The target is a SWIM-type domain-containing protein from a Clostridiaceae bacterium.

Target sequence: MILNIKLNEIQELATNGKAYAEGRQFFTDGYIREMIYDAAKKQYQARIYDPETGDAITTITVNKQGRPIHASCSCDDFKQFVGCCSHLVASMLLAESTEINPGKKKI

Starting antibody Fv, with heavy and light chains each numbered sequentially: VH: EVQLVQSGAEVKKPGDSLKISCKGSGYTFTNYYIGWVRQKPGKGLEWMGIIRVSKSSTRYSPSSLGQVSISVDKSISTAYLQWSSLKASDTAMYYCARPMVEQGKLYPQVAMEYWGQGTLVTVSS VL: QSVLTQPPSVSAAPGQKVTISCSGSNSNYEEDDISWYQQLPETAPKLLIYENNKRPSGIPDRFSGSKSGTSATLGITGLQTGDEADYYCGTYDSNENRWVFGTGTKVTVL

In silico complex, binder last:
């Protein structure tokens, strides 16, 4: 399963430029410790190592076309704002660039 | 109290330019989106576009793309809808609306919670 | 194909229940949330229902929403003369990244 979203859409969804930049850094540094795709929920689930706040848990729910329709993160930034926190940016970058097989972890 | 107050009614001719306004008050303007919706005489609601105020980034409906411009002035908490050359078919009521924003949401997929009073634009020769 | 279809009109006597359907193409809107709006004569639209079945503060519980697949329904119980208005469904189309409104339904109180 590959997330159906364009890179410029991920950048637009980021709450601000800092969230996008940090999310790209988490992605490039390999801080996404695991990601699975739950086919029954149509949902990506990931654990992101964040050295400042500890691990963050992200979810991304998709429609039949693989478009993201809902998302969540355990971090305070996501809970306070609309759009993607840095952890969700990282998760979307991985899910957009990499096929995630149902039920398998991706590191 | 959250309010969206629009500029007054306009009577124009084909080919005229026009810029109508929507001023938000009672909330932090930059934390929200502003959408524009038109309603032609005797017709239903038609979404025209949306602006994410914090980024000044816009998306347009297919029928509005290249026909109208959406912008904001953050310093006065005001959004704009602008035509460079009006047509008779632009005669409509124009509403601005603020989508409901719930913390912890991905998109402005939330319903249009607050609406301006509307600006009637009449374009006739 | 990005159309939300509603019946043009419905009517009932005061105190009765009316329902208004909102239908899209099956694959386009099945997973997108539906909102409902009331437009009283010569006024701006007002939000009645969001996220398929939730009411904003100040909307009485005689207004209700439901969704099954690509079909959504607004219910109005205890119909009042003040409910005579146009009603629109709406959704954010997640595939096309745009808002779509339904064709509208005129409610007449007999």
């Amino acid at each position: 399963m590959i997330l159906n979203i364009k890179l410029n859409e991920i950048q637009e969804l980021a709450t601000n430029g800092k969230a996008y930049a940090e999310g790209r850094q988490f992605f490039t540094d390999g801080y996404i410790r695991e990601m699975i795709y739950d086919a029954a929920k149509k949902q990506y689930q990931a654990r992101i190592y964040d050295p400042e706040t500890g691990d963050a848990i992200t979810t991304i729910t998709v429609n039949k076309q693989g478009r993201p329709i809902h998302a969540s993160c355990s971090c305070d930034d996501f809970k306070q704002f609309v759009g993607c926190c840095s952890h969700l940016v990282a998760s979307m970058l991985l899910a957009e660039s990499t096929e995630i097989n149902p039920g398998k972890k991706k590191i | 109290e959250v309010q969206l107050v629009q500029s007054g009614a306009e009577v124009k001719k084909p080919g005229d330019s026009l810029k109508i306004s929507c001023k938000g008050s009672g909330y932090t303007f930059t934390n929200y989106y502003i959408g524009w919706v038109r309603q032609k005489p005797g017709k239903g609601l038609e979404w025209m576009g949306i602006i994410r105020v914090s980024k000044s980034s816009t998306r347009y409906s297919p029928s509005s793309l290249g026909q109208v411009s959406i912008s904001v002035d953050k310093s006065i908490s005001t959004a704009y809808l602008q035509w460079s050359s009006l047509k008779a078919s632009d005669t409509a009521m124009y509403y601005c609306a603020r989508p409901m924003v719930e913390q912890g949401k991905l998109y402005p997929q939330v319903a249009m919670e607050y609406w301006g009073q509307g600006t009637l634009v009449t374009v006739s020769s | 194909q990005s159309v939300l279809t509603q019946p043009p009109s419905v009517s009932a006597a005061p105190g009765q229940k009316v329902t208004i359907s909102c239908s899209g193409s099956n694959s386009n809107y099945e997973e997108d949330d539906i909102s409902w709006y009331q437009q009283l004569p010569e006024t701006a639209p007002k939000l009645l229902i969001y996220e398929n079945n939730k009411r904003p503060s100040g909307i009485p519980d005689r207004f209700s929403g439901s969704k099954s697949g690509t079909s959504a329904t607004l219910g109005i119980t205890g119909l009042q003369t003040g409910d005579e208005a146009d009603y629109y469904c709406g959704t954010y189309d997640s595939n096309e990244n745009r808002w779509v409104f339904g064709t509208g339904t005129k409610v007449t109180v007999l």

All structures here are computed models, and the binding outcomes are predictions drawn from them rather than measurements.

## Variant 1: heavy 55, light 28 and 97

The starting design receives heavy Lys55→Gln / light Asn28→Asp / light Asn97→Arg. Lys55, in CDR-H2, hydrogen-bonds to the backbone of target Gln11, Glu12 and Ala14. Asn28, in CDR-L1, makes no lasting contact, while Asn97, in CDR-L3, hydrogen-bonds to target Glu9 and Arg67.

The variant ranks better and becomes the template, the best design so far, on which further substitutions are made. Gln55 only grazes the target, and Asp28 stays clear of it. Arg97 forms salt bridges with target Glu9 and Glu12, though it lies near the like charge of Arg67. These bridges may help, but the three contributions cannot be separated.

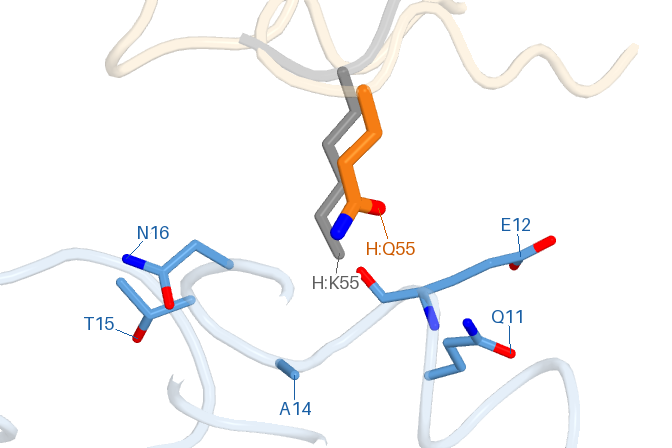
Heavy Lys55→Gln near target Gln11, Glu12 and Ala14, with the old side chain gray, the new one orange and target residues blue. Dashes in these pictures mark polar contacts in a single prediction; the text follows the consensus of the predictions, so the two can differ.

## Variant 2: heavy 101

Heavy Val101→Asn replaces a CDR-H3 side chain that rests against target Val82.

The substitution is predicted to improve binding and joins the template. Asn101 hardly reaches Val82. Elsewhere, light Ser94 regains a hydrogen bond to target Asn63, and heavy Arg52 loses one to the target Thr15 backbone. These shifts do not clearly explain the gain.

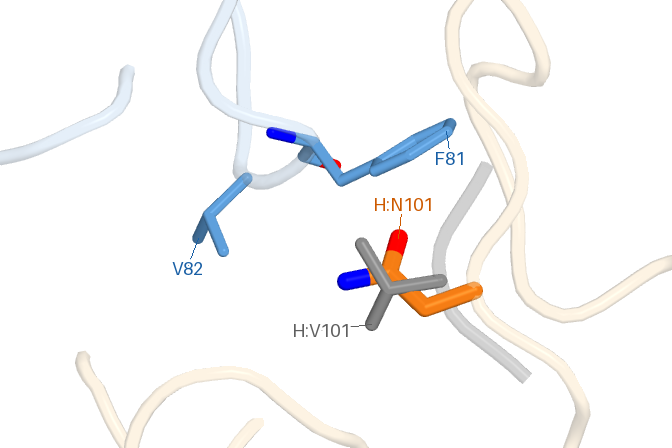
Heavy Val101→Asn beside target Phe81 and Val82.

## Variant 3: heavy 106, light 97

Next comes heavy Leu106→Arg / light Arg97→Lys. Leu106, in CDR-H3, nestles among target Pro68, Ile69, His70, Ala71 and Met92, while Arg97 bridges target Glu9 and Glu12.

This pair ranks far worse and is discarded. No reliable complex emerges, so the new contacts are unknown. Burying a charge in a largely nonpolar pocket is probably costly, but the lysine could also be responsible.

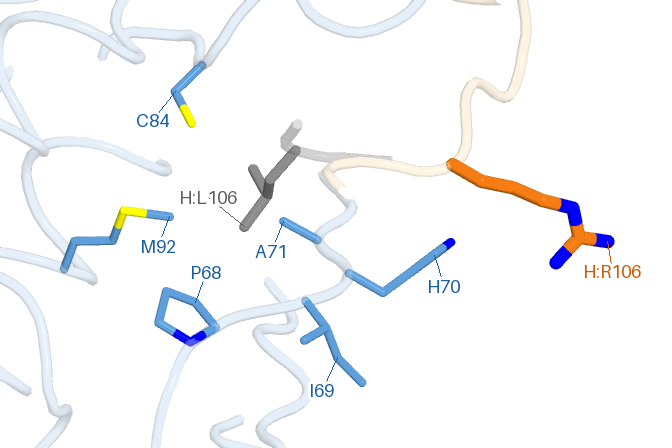
Heavy Leu106→Arg, overlaid on the earlier design's pose, among target Pro68, His70, Ala71 and Met92.

## Variant 4: heavy 106, light 97

Heavy Leu106→Gly / light Arg97→His alters the same pocket-filling leucine and glutamate-binding arginine.

The variant underperforms severely in silico, and the template stands. Its placement on the target is again uncertain. Glycine would leave the pocket empty, and the shorter, mostly neutral histidine would replace the salt bridges poorly. Either could account for the loss.

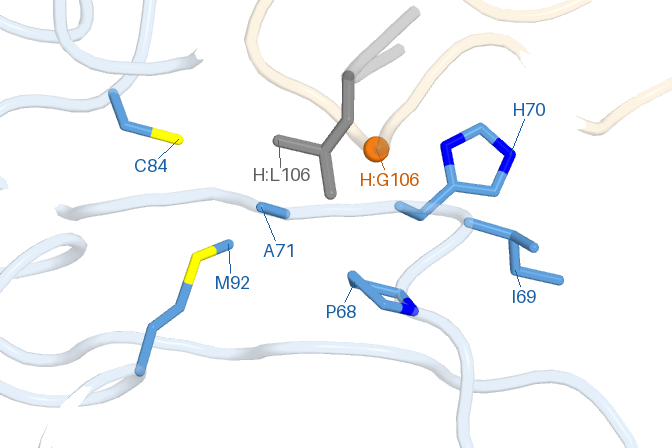
Heavy Leu106→Gly with target Pro68, Ile69, Ala71 and Met92.

## Variant 5: light 97

Light Arg97→Lys is now made alone, at the residue that pairs with target Glu9 and Glu12 beside Arg67.

It is predicted to be strongly deleterious and is dropped. Lys97 keeps the bridge to Glu9 but loses Glu12, which pairs with heavy Arg59 instead. Lysine apparently retains the repulsion from target Arg67 with less to offset it. The large loss in variant 3 therefore cannot be assigned to heavy Arg106.

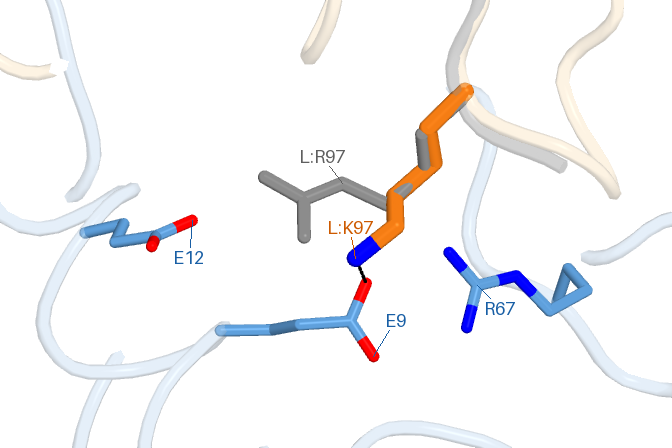
Light Arg97→Lys among target Glu9, Glu12 and Arg67.

## Variant 6: heavy 104 and 106, light 95

This variant combines heavy Gly104→Gln / heavy Leu106→Tyr / light Asn95→His. In the template, Gly104 of CDR-H3 shares a backbone hydrogen bond with target Ala71, and Leu106 fills the neighboring pocket. Asn95, in CDR-L3, hydrogen-bonds to target Asn63 and Gln65.

The combination is far inferior by the score and is not kept. The model cannot place it with confidence. All three replacements are larger, so crowding is plausible, although no single cause is established.

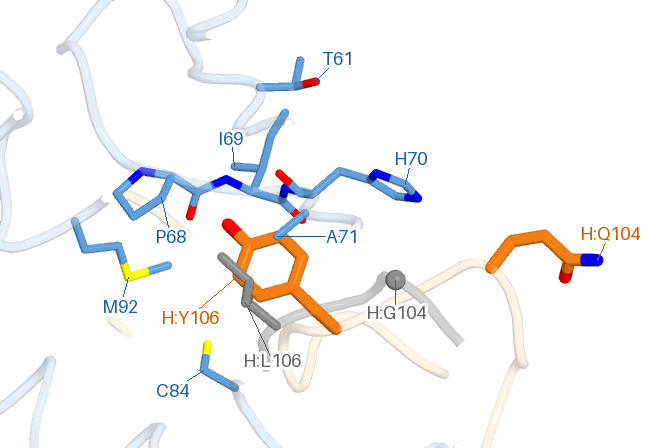
Heavy Gly104→Gln / Leu106→Tyr, superposed on the earlier design's pose, near target Pro68, His70, Ala71 and Met92.

## Variant 7: heavy 104

Heavy Gly104→Thr adds a branched side chain where the loop backbone bonds to target Ala71.

The variant ranks worse, so glycine stays. Thr104 leans against target His70, but the backbone bond disappears. Glycine probably permits a close approach or a loop conformation that a side chain hinders.

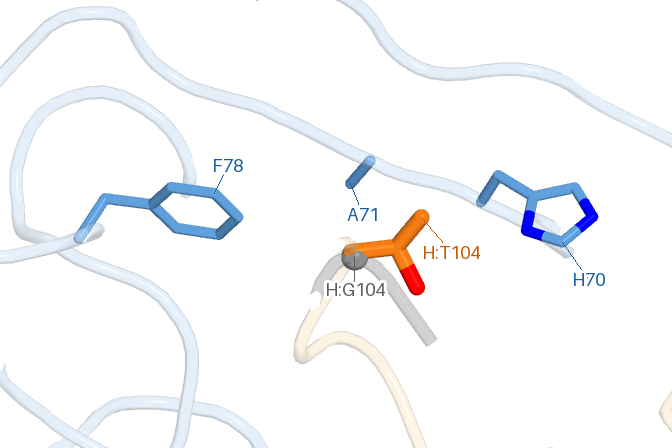
Heavy Gly104→Thr beside target His70, Ala71 and Phe78.

## Variant 8: heavy 55, light 94

Heavy Gln55→Lys / light Ser94→Val restores one starting residue and changes another in CDR-L3. Gln55 now hydrogen-bonds to the target Ala14 backbone. Ser94 bonds to target Asn63 and, through its own backbone, to Arg67.

The pair outperforms the template in silico, and both are carried forward. Lys55 again reaches the backbone of target Gln11, Glu12 and Ala14, where a positive charge should suit the carbonyls at the end of a helix. Val94 gives up Asn63, keeps the Arg67 bond and adds nonpolar contact with target Ile69. Either substitution, or both, may supply the gain.

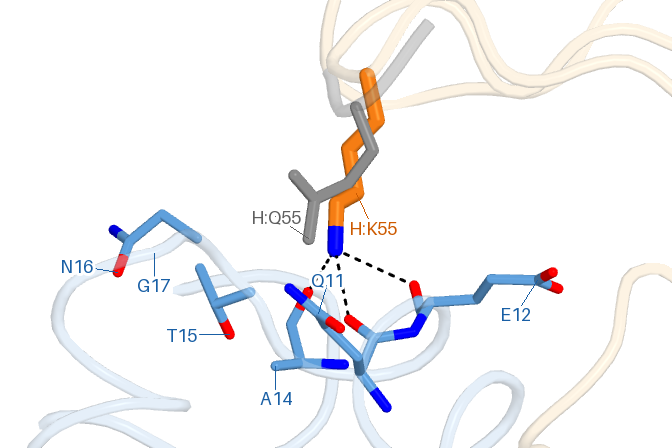
Heavy Gln55→Lys near target Gln11, Glu12 and Ala14.

## Variant 9: light 97

Light Arg97→Asn returns this position to its starting residue, removing the side chain that bridges target Glu9 and Glu12 close to Arg67.

The reversion is predicted to be beneficial and enters the template. Asn97 hydrogen-bonds to both Glu9 and Arg67, while target Glu12 gains a salt bridge with heavy Arg52 and a hydrogen bond with heavy Ser57. A neutral amide can donate to an acid and accept from a base, probably avoiding the repulsion that arginine and lysine both face. Variant 1 may thus have improved despite its arginine.

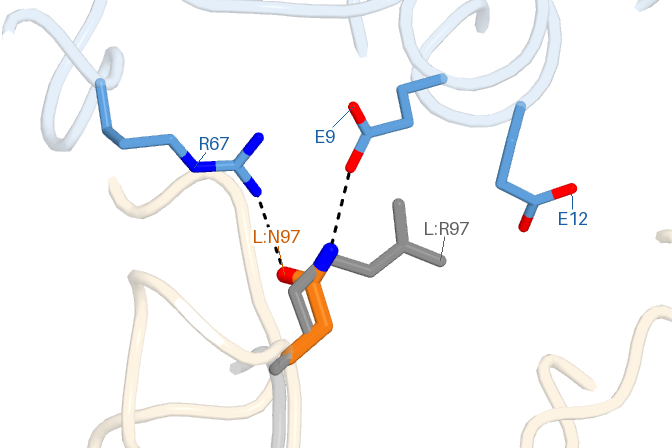
Light Arg97→Asn with target Glu9, Glu12 and Arg67.

## Variant 10: heavy 57

Heavy Ser57→Pro removes the CDR-H2 hydroxyl that bonds to target Glu12.

Proline is predicted to impair binding and is rejected. It touches Glu12 but cannot donate a hydrogen bond. Heavy Arg52 and Lys55 each lose an interaction with that residue too, although heavy Arg59 gains a salt bridge to it. The serine seems to support a wider polar network.

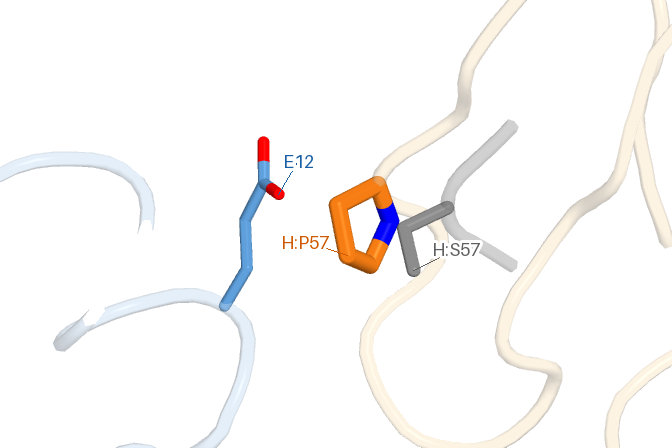
Heavy Ser57→Pro next to target Glu12.

## Variant 11: heavy 55, light 31

The substitutions are heavy Lys55→Tyr / light Glu31→Leu. Lys55 binds the backbone of target Gln11, Glu12 and Ala14. Glu31, in CDR-L1, forms a salt bridge with target Lys42, lies against Asn63 and Lys64, and bonds to the Lys64 backbone.

The result ranks much worse, leaving the template unchanged. Tyr55 shifts to target Asn16 and the Gly17 backbone, while Leu31 has no persistent contact. Two polar anchors vanish together, so their shares of the loss are unknown.

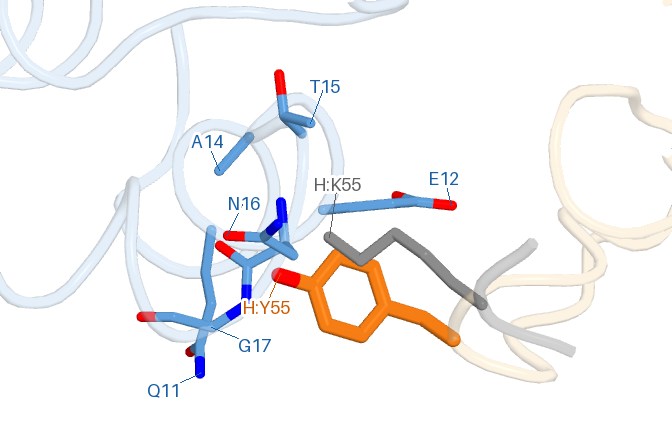
Heavy Lys55→Tyr near target Gln11, Glu12, Ala14, Asn16 and Gly17.

## Variant 12: heavy 106

Heavy Leu106→Phe puts an aromatic ring in place of the leucine held by target Pro68, Ile69, His70, Ala71 and Met92.

By the score it is greatly inferior, and leucine is retained. Phe106 keeps Ala71 and Met92 but trades the other three for target Leu13, Gly83 and Cys84. Being nonpolar is apparently not enough, and the pocket seems to select for leucine's size and shape. This also fits the less conclusive arginine, glycine and tyrosine variants.

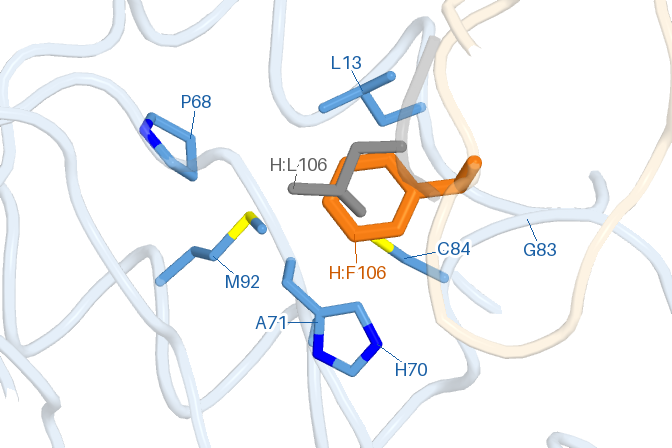
Heavy Leu106→Phe among target Leu13, Pro68, Ala71, Cys84 and Met92.

## Variant 13: heavy 52

Heavy Arg52→Phe replaces a CDR-H2 residue that forms a salt bridge with target Glu12 and bonds to the backbone of Glu12 and Val82.

The variant underperforms in silico and is set aside. Phe52 merely brushes Val82. Heavy Ser57 also loses its bond to Glu12, and heavy Tyr107 its contact with target Leu13. Heavy Arg59 picks up Glu12, but this presumably cannot replace an arginine linking two target segments.

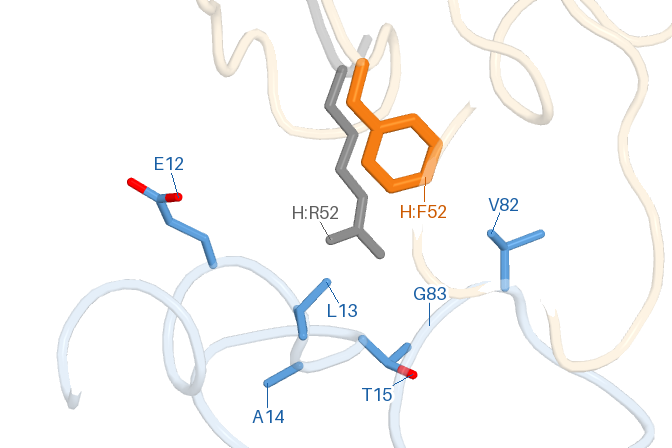
Heavy Arg52→Phe near target Glu12, Leu13 and Val82.

## Variant 14: light 33, 94 and 95

Light Asp33→Ala / Val94→Asn / Asn95→Asp changes both CDR-L1 and CDR-L3. Asp33 has no stable target contact. Val94 touches target Ile69 and bonds through its backbone to Arg67, and Asn95 hydrogen-bonds to target Asn63 and Gln65.

The set is predicted to impair binding sharply and is not adopted. Ala33 remains out of contact, Asn94 preserves both interactions, and Asp95 loses the Gln65 hydrogen bond. The heavy Arg52 salt bridge and the heavy Tyr107 bond to the target Pro68 backbone also disappear. These changes may contribute, but do not readily explain so large a loss.

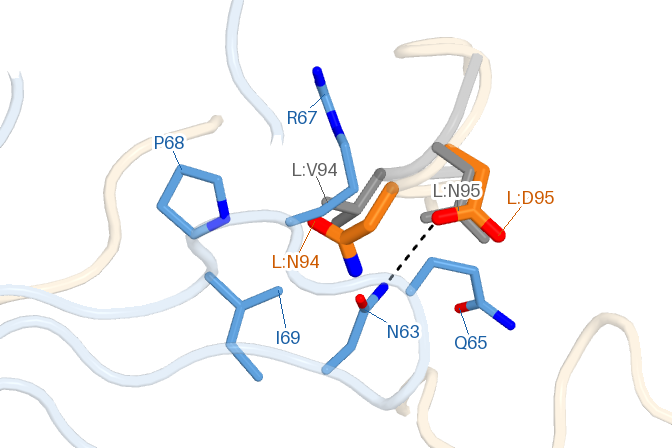
Light Val94→Asn / Asn95→Asp beside target Asn63, Gln65, Arg67 and Ile69.

## Variant 15: heavy 104 and 107

Heavy Gly104→Leu / Tyr107→Arg alters CDR-H3 on either side of Leu106. Gly104 bonds to the target Ala71 backbone, while Tyr107 contacts target Leu13 and bonds to the Pro68 backbone.

The variant ranks far below the template and is discarded. It yields no trustworthy binding geometry. Leucine may obstruct the backbone approach, as threonine seems to, and arginine would bring charge to a nonpolar contact, but their effects are not separated.

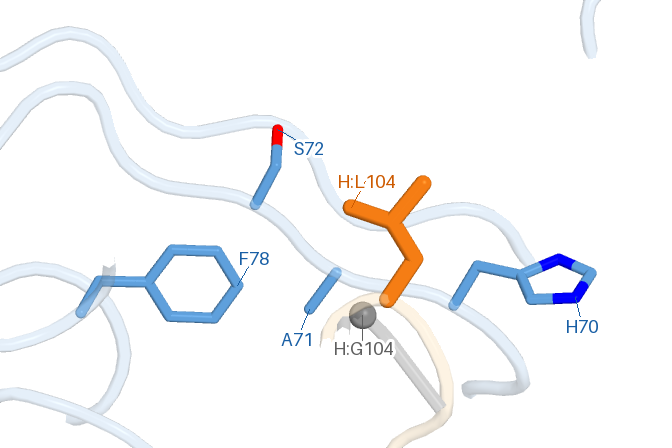
Heavy Gly104→Leu near target His70, Ala71, Ser72 and Phe78.

## What the predictions favor

Variant 9 is the best design overall, ranking far above the start with a confidently modeled interface. Its net substitutions are heavy Val101→Asn / light Asn28→Asp / light Ser94→Val, of which only the first is tested alone.

Final sequence: VH: EVQLVQSGAEVKKPGDSLKISCKGSGYTFTNYYIGWVRQKPGKGLEWMGIIRVSKSSTRYSPSSLGQVSISVDKSISTAYLQWSSLKASDTAMYYCARPMNEQGKLYPQVAMEYWGQGTLVTVSS VL: QSVLTQPPSVSAAPGQKVTISCSGSNSDYEEDDISWYQQLPETAPKLLIYENNKRPSGIPDRFSGSKSGTSATLGITGLQTGDEADYYCGTYDVNENRWVFGTGTKVTVL

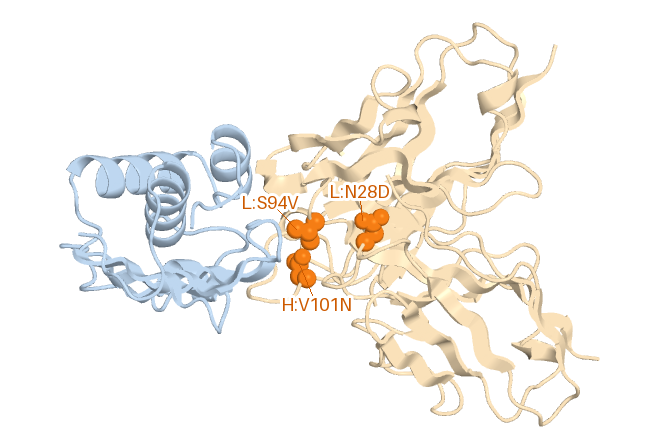
The final complex, with the target pale blue, the binder pale orange and side chains that differ from the start as orange spheres.

In CDR-H3, the predictions favor leucine at heavy 106 for the pocket lined by target Pro68 to Ala71 and Met92, and glycine at heavy 104 for backbone pairing with Ala71. Heavy 101 does better with asparagine than valine, for unclear reasons.

Around target Glu12, they favor hydrogen-bond donors: arginine at heavy 52 and serine at heavy 57. Between target Glu9 and Arg67, they favor neutral asparagine at light 97.

Support is less direct for lysine at heavy 55, tyrosine at heavy 107, valine at light 94 and asparagine at light 95, all changed only in combination. The same holds for light Glu31, which pairs with target Lys42 while the untested light Glu30 pairs with Lys64.

The changes to avoid, on these predictions, are added bulk at heavy 104 or 106, loss of the donors around target Glu12, and positive charge at light 97, especially lysine.